# Nanobody mutations at the interface with a Chloroflexota transport protein

The target is a transport system ATP-binding protein from a Chloroflexota bacterium, possibly a single domain of it.

Target sequence: MENTSTSQTKKTYQIRLKGRIDPKWEGWFEGFTITPGSQGETLLVGAMVDQSALHGLLLKISNLGIPIISINPVETDSPETTNLAGE

Starting nanobody, numbered sequentially: EVQLVESGGGLVQAGGSLRLFCAASGFTVSDSDMAWLRQAPGKRREWVALIDDDGDTGYADSVKDRFTISRDNAKNTVSLQMNSLKPEDTAIYFCARKEGPYGILWGQGTQVTVSS

Co-folded model of the target and the binder:
Amino acid sequence: MENTSTSQTKKTYQIRLKGRIDPKWEGWFEGFTITPGSQGETLLVGAMVDQSALHGLLLKISNLGIPIISINPVETDSPETTNLAGE
Amino acid sequence: EVQLVESGGGLVQAGGSLRLFCAASGFTVSDSDMAWLRQAPGKRREWVALIDDDGDTGYADSVKDRFTISRDNAKNTVSLQMNSLKPEDTAIYFCARKEGPYGILWGQGTQVTVSS
Repeated sequence: MENTSTSQTKKTYQIRLKGRIDPKWEGWFEGFTITPGSQGETLLVGAMVDQSALHGLLLKISNLGIPIISINPVETDSPETTNLAGE
Repeated sequence: EVQLVESGGGLVQAGGSLRLFCAASGFTVSDSDMAWLRQAPGKRREWVALIDDDGDTGYADSVKDRFTISRDNAKNTVSLQMNSLKPEDTAIYFCARKEGPYGILWGQGTQVTVSS
């Protein structure tokens, strides 16, 4: 049984937030990087272990009062790079 | 047991000042990322100010230059000095601490009412 689901495959998400957010908030979103967007929005990019963790993060963002514009999984590797094995 | 208790709220005229306090127990504020947020009736909670474990601060644009977050490590408190208050600052103000990657510890809140 243990083989495996090699499975700790985390999924990477990009969450687009309305408005600028002080980069000091990065510590509140462990595992995510804050990048200012070019049109005054903020991008949070990082990996989550499962849907439940994603829900917890989205609830945290909402509880902080930050409007969410979009949430998208980042395309995994595609073919042009390494890949499959891992992350 | 970990707990946050806010105090210092009240009724104040526009243009006035108040200072809010957040007393922490069960953890050390200087090792923590702490914030003030507020919620007006019928509106979403919004962030106001933060102070990280290095002591660096950040502010929402709507309060910048009027509000100052600070901490007192000896008393294990965080405070929010609020100057030049406006009616739109009326809200329940909450102290918050980051708790792990997905959690926030909240206090019970203290009401600030600014009359014009």

All complexes are computed models, and all binding outcomes are predictions drawn from them rather than measurements.

## The binder's loops around target W28

The first candidate combines G58→K, R97→W and Y102→W. In the parent (the best design so far), G58 grazes target D22, R97 grazes target W28, and Y102 rests against target M48, A53, G56 and L57. Bearing these mutations, the binder is predicted to bind less strongly. No reliable pose emerges; all three side chains grow, so crowding is plausible.

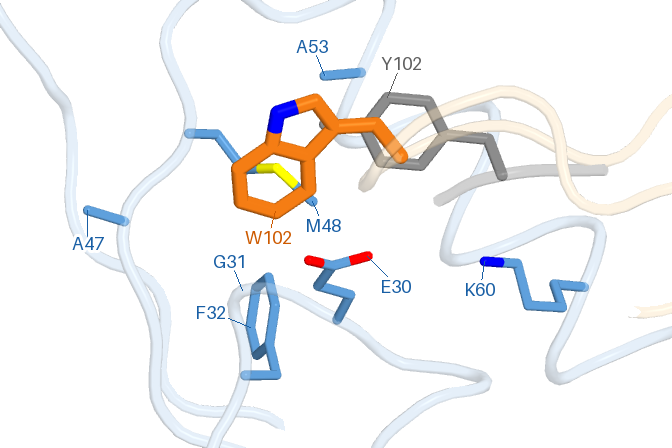
Binder Y102→W near target M48, A53 and K60, with the old side chain gray, the new one orange and target residues blue. Only one of the repeated predictions is pictured each time, with dashes for its possible hydrogen bonds; only those that persist from model to model count as bonds in the text.

The next candidate carries D33→E, A35→D and P101→E. Binder D33 and A35 lie against target W28, and the P101 backbone hydrogen-bonds to target K60. Compared with the parent, the set is predicted to reduce affinity. Its placement is uncertain, perhaps because a carboxylate at 35 is costly to bury beside an aromatic ring.

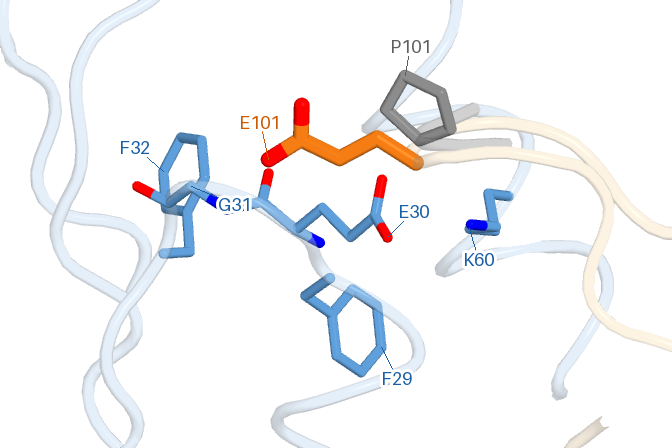
Binder P101→E near target E30 and K60, superimposed on the parent's pose.

A35→M and G58→M replace small residues that respectively contact target W28 and skim target D22. In the modelled complex, this variant binds less favorably than the parent. It finds no dependable orientation. Methionine suits aromatic surfaces chemically, but either site may lack room for it.

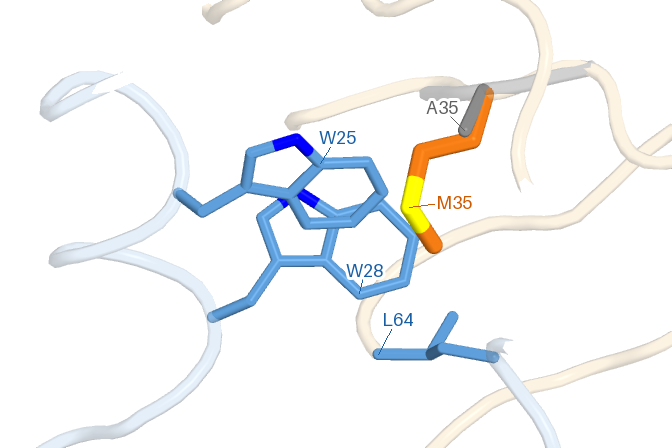
Binder A35→M near target W25, W28 and L64, superimposed on the parent's pose.

A35→E and P101→G alter the alanine against target W28 and the proline whose backbone bonds to target K60. If both are introduced, the predicted verdict is impaired binding. The pose is unresolved; buried charge or a more flexible CDR3 could be responsible.

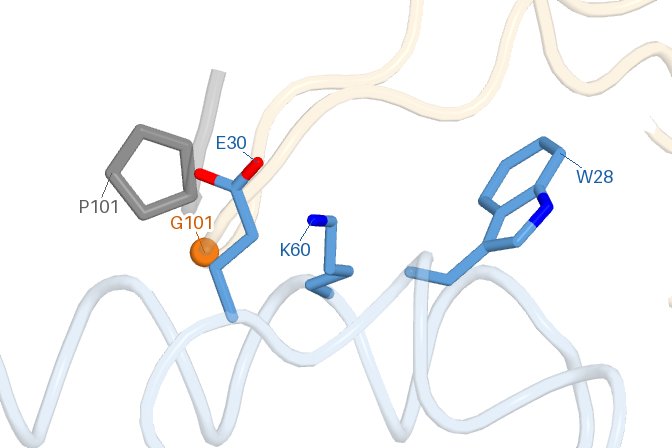
Binder P101→G near target W28, E30 and K60, superimposed on the parent's pose.

D33→Y alone changes the CDR1 aspartate lying against target W28. With this mutation, the binder is predicted to bind more strongly, and it becomes the parent. Y33 covers target G27 as well as W28, while binder K98 trades its hydrogen bond to the G27 backbone for packing against target E30. The ring's broader surface probably helps in this setting.

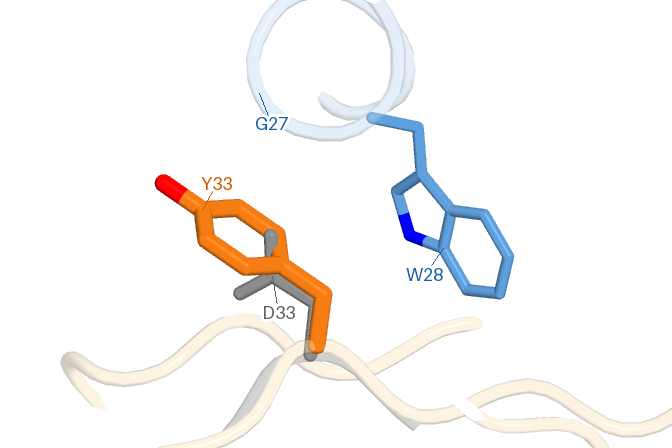
Binder D33→Y beside target G27 and W28.

R97→V shortens a CDR3 residue at the edge of target W28. Relative to the parent, it is predicted to lower affinity. Valine makes the same marginal contact, so the interface offers no explanation.

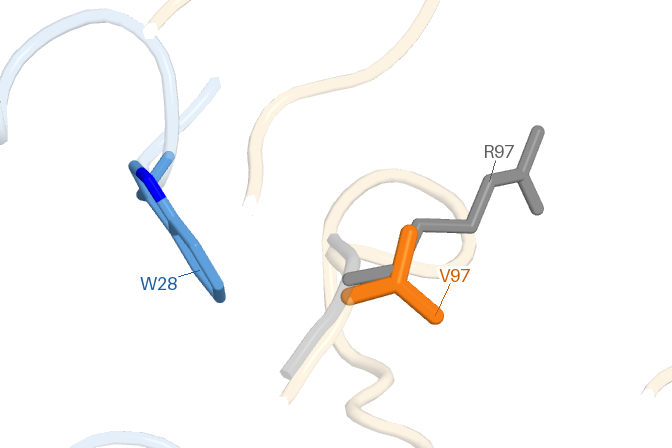
Binder R97→V beside target W28.

## The binder against target K24, E30 and K60

Y33→S, L50→K and K98→A come together. Y33 and K98 both contact target G27 and W28, K98 also forms a salt bridge with target E30, and L50 lies against target K24 and W25. In the models, this variant binds far less favorably than the parent. No trustworthy pose results. Lost packing around W28 and a new positive charge beside K24 may both contribute.

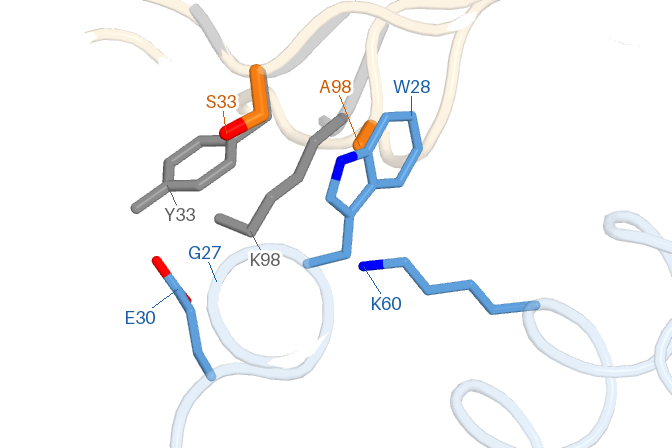
Binder K98→A and Y33→S near target G27, W28, E30 and K60, superimposed on the parent's pose.

Another candidate joins Y33→D, D53→S and Y102→N. Binder Y33 covers target G27 and W28, D53 has no persistent partner, and Y102 sits on target M48, A53, G56 and L57. With these introduced, binding is expected to suffer. The complex cannot be placed with confidence, possibly because small, polar asparagine is a poor cover for that nonpolar patch.

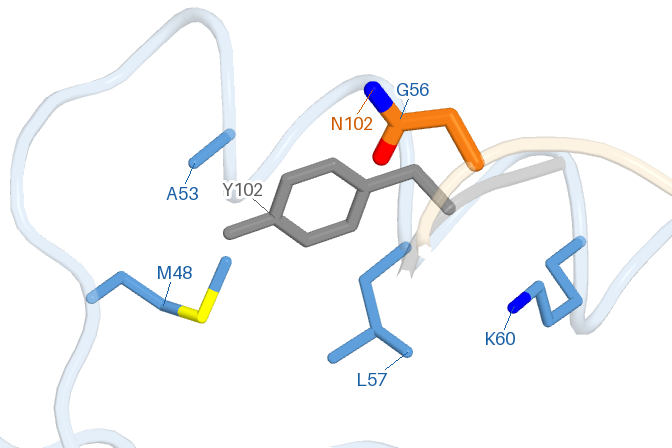
Binder Y102→N near target M48, A53, G56, L57 and K60.

T57→S and K98→N change a CDR2 threonine that brushes target K24 and the lysine that contacts target G27 and W28 and pairs with E30. Bearing both, the binder is predicted to bind much more strongly, and it becomes the parent. The S57 backbone now hydrogen-bonds to target K24. N98 gives up the salt bridge but stays against W28 and hydrogen-bonds to the G27 backbone and target K60. Binder W47 and L50 gain contact with target I21 and D22 respectively, while Y102 leaves target M48. A neutral amide that both donates and accepts hydrogen bonds may suit this site, although neither mutation is tested alone.

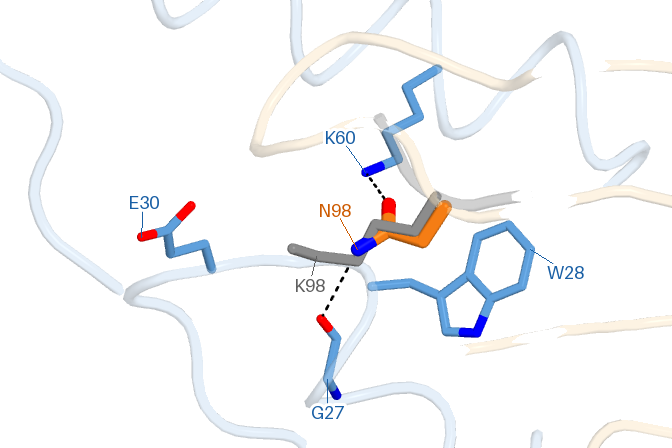
Binder K98→N among target G27, W28, E30 and K60.

D52→L replaces a CDR2 aspartate that only skirts target K24. Compared with the parent, it is predicted to reduce affinity. Leucine settles against K24, but binder L50 loses target D22, so the new packing may merely displace the old.

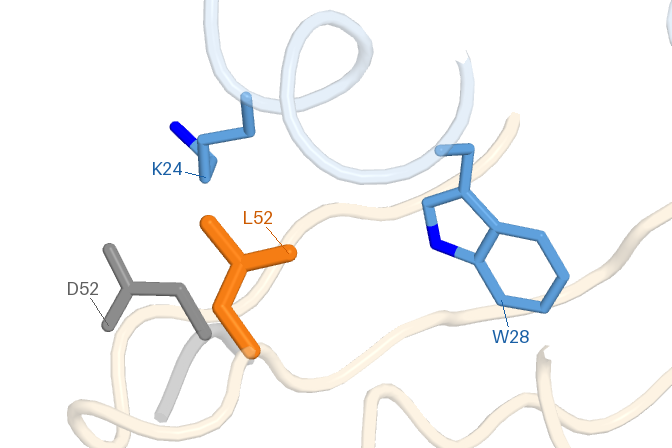
Binder D52→L near target K24 and W28.

## CDR3 and the flanking contacts

N98→R, G100→D and P101→I rework CDR3. N98 links target G27, W28 and K60, the G100 backbone bonds to K60, and P101 now only lightly contacts target E30, L57 and K60. The modelled variant binds far less favorably than the parent. R98 retains G27 and W28 but loses K60, I101 has no lasting contact, and D100 approaches the like-charged E30. Binder W47, L50 and D56 also lose contacts with target I21, D22 and K24 respectively. Charge repulsion and lost hydrogen bonds plausibly unsettle the wider interface.

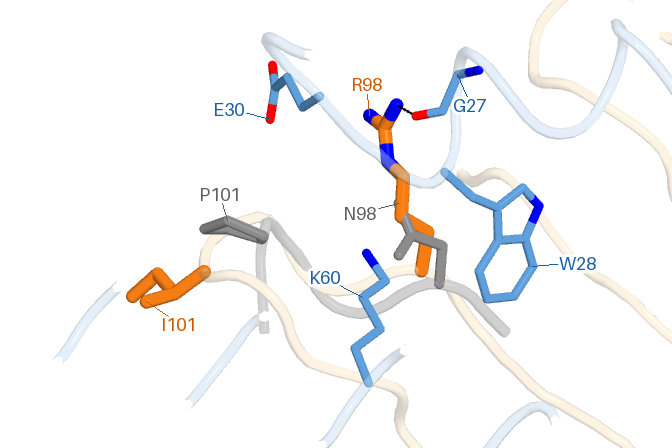
Binder N98→R and P101→I near target G27, W28, E30 and K60.

S57→E, N98→W and G100→Y all affect hydrogen-bonding residues: S57 bonds to target K24, N98 to target G27 and K60, and G100 to K60. If they are introduced, the prediction is severe impairment. No credible pose is found. Two large rings may overfill this part of CDR3, and tryptophan cannot reproduce the amide's bonding.

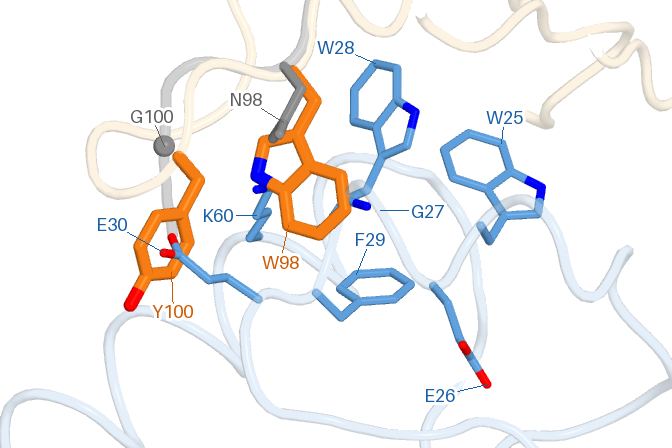
Binder N98→W and G100→Y near target G27, W28, E30 and K60, superimposed on the parent's pose.

The following candidate combines Y33→D, M34→I and G100→R. Y33 covers target G27 and W28, M34 is peripheral to W28, and the G100 backbone bonds to target K60. So mutated, the binder is predicted to bind more strongly, and it becomes the parent. D33 keeps the W28 contact, I34 remains peripheral, and R100 forms a salt bridge with target E30. Binder A35 gains target W25 and P101 packs against E30, while L50 loses target D22. The charge pair is a likely contributor, though it is not isolated, and tyrosine at 33 appears dispensable in this combination.

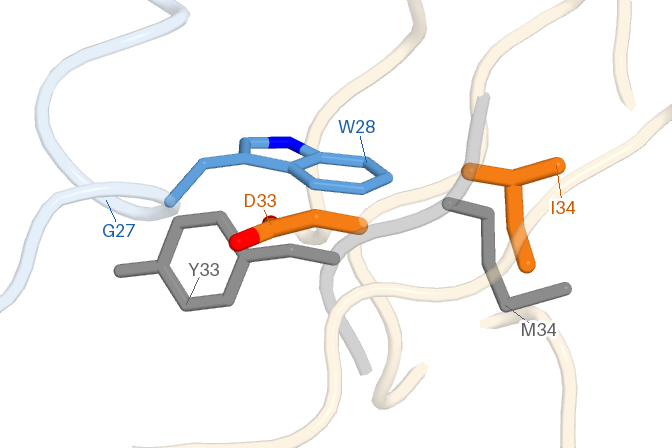
Binder Y33→D and M34→I near target G27 and W28.

D52→L is next paired with E99→D; the original residues graze target K24 and K60 respectively. Compared with the parent, the pair is predicted to leave affinity about the same, and the parent is retained. L52 again lies against K24 and D99 stays marginal, suggesting that extra packing on this lysine offers little.

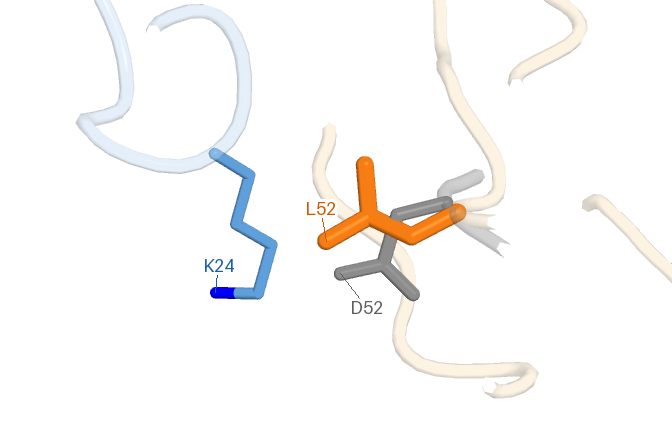
Binder D52→L beside target K24.

A35→S and D52→R change the alanine against target W25 and W28 and the aspartate near target K24. In the computed complex, this variant binds less favorably than the parent. S35 keeps both tryptophan contacts and R52 lies along K24, but a salt bridge between binder D61 and target R20 disappears. A hydroxyl among aromatic rings, or arginine beside lysine, may be unfavorable.

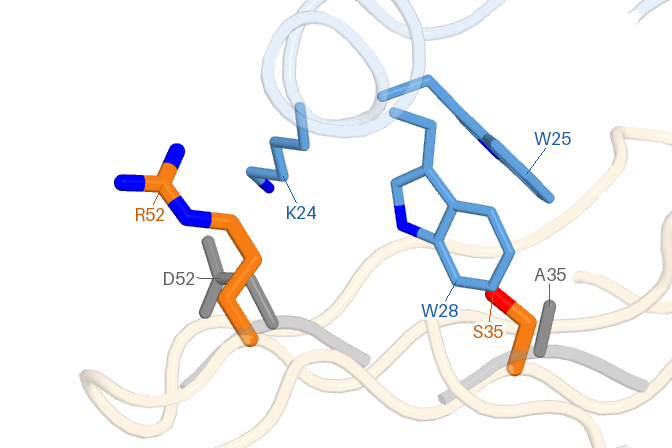
Binder A35→S and D52→R near target K24, W25 and W28.

R100→N and G103→Y replace the arginine paired with target E30 and a glycine that skims target K60. With both introduced, the expected verdict is greatly impaired binding. N100 bonds to K60 through its backbone but cannot form the salt bridge, and Y103 adds no substantial contact. The bonds from binder P101 to K60 and binder D61 to target R20 vanish, as does Y102's contact with target L57. Both the lost charge and a distorted loop could be responsible.

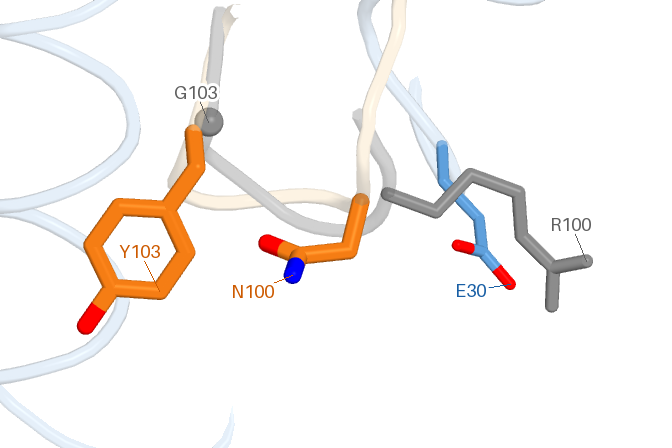
Binder R100→N and G103→Y near target E30.

## The interface as a whole

The best design carries M34→I, T57→S, K98→N and G100→R, with position 33 restored to aspartate. It is predicted to bind far better than the starting nanobody, through a confidently modelled interface.

Final sequence: EVQLVESGGGLVQAGGSLRLFCAASGFTVSDSDIAWLRQAPGKRREWVALIDDDGDSGYADSVKDRFTISRDNAKNTVSLQMNSLKPEDTAIYFCARNERPYGILWGQGTQVTVSS

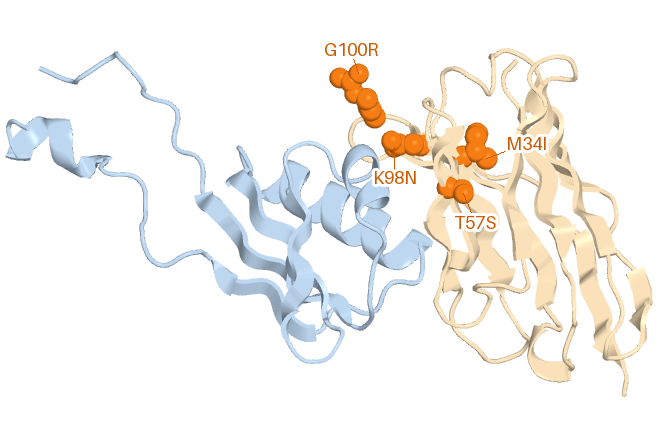
The final complex, with the target pale blue, the binder pale orange and side chains that differ from the start as orange spheres.

The predictions favor close, largely nonpolar packing around target W25 and W28, supplied by a small A35 together with binder W47, L50 and I104. Position 33 accommodates aspartate or tyrosine, depending on context. Binder Y102 covers target M48, A53, G56 and L57, while L37 and I104 meet target L64, and R45 and W106 meet target N63.

The favored polar arrangement is a compact amide at binder 98 linking target G27 and K60, a positive side chain at 100 facing target E30, and proline at 101 with its backbone bonded to K60. Serine at 57 accompanies the largest predicted gain, and binder D61 pairs with target R20.

The models argue against replacing R97 with valine and show no benefit from enlarging D52. On weaker evidence, since these mutations occur only in combinations, they also discourage bulky or polar residues at 35, large rings at 98, 100 or 103, replacement of P101 or Y102, and like charges beside target K24 or E30.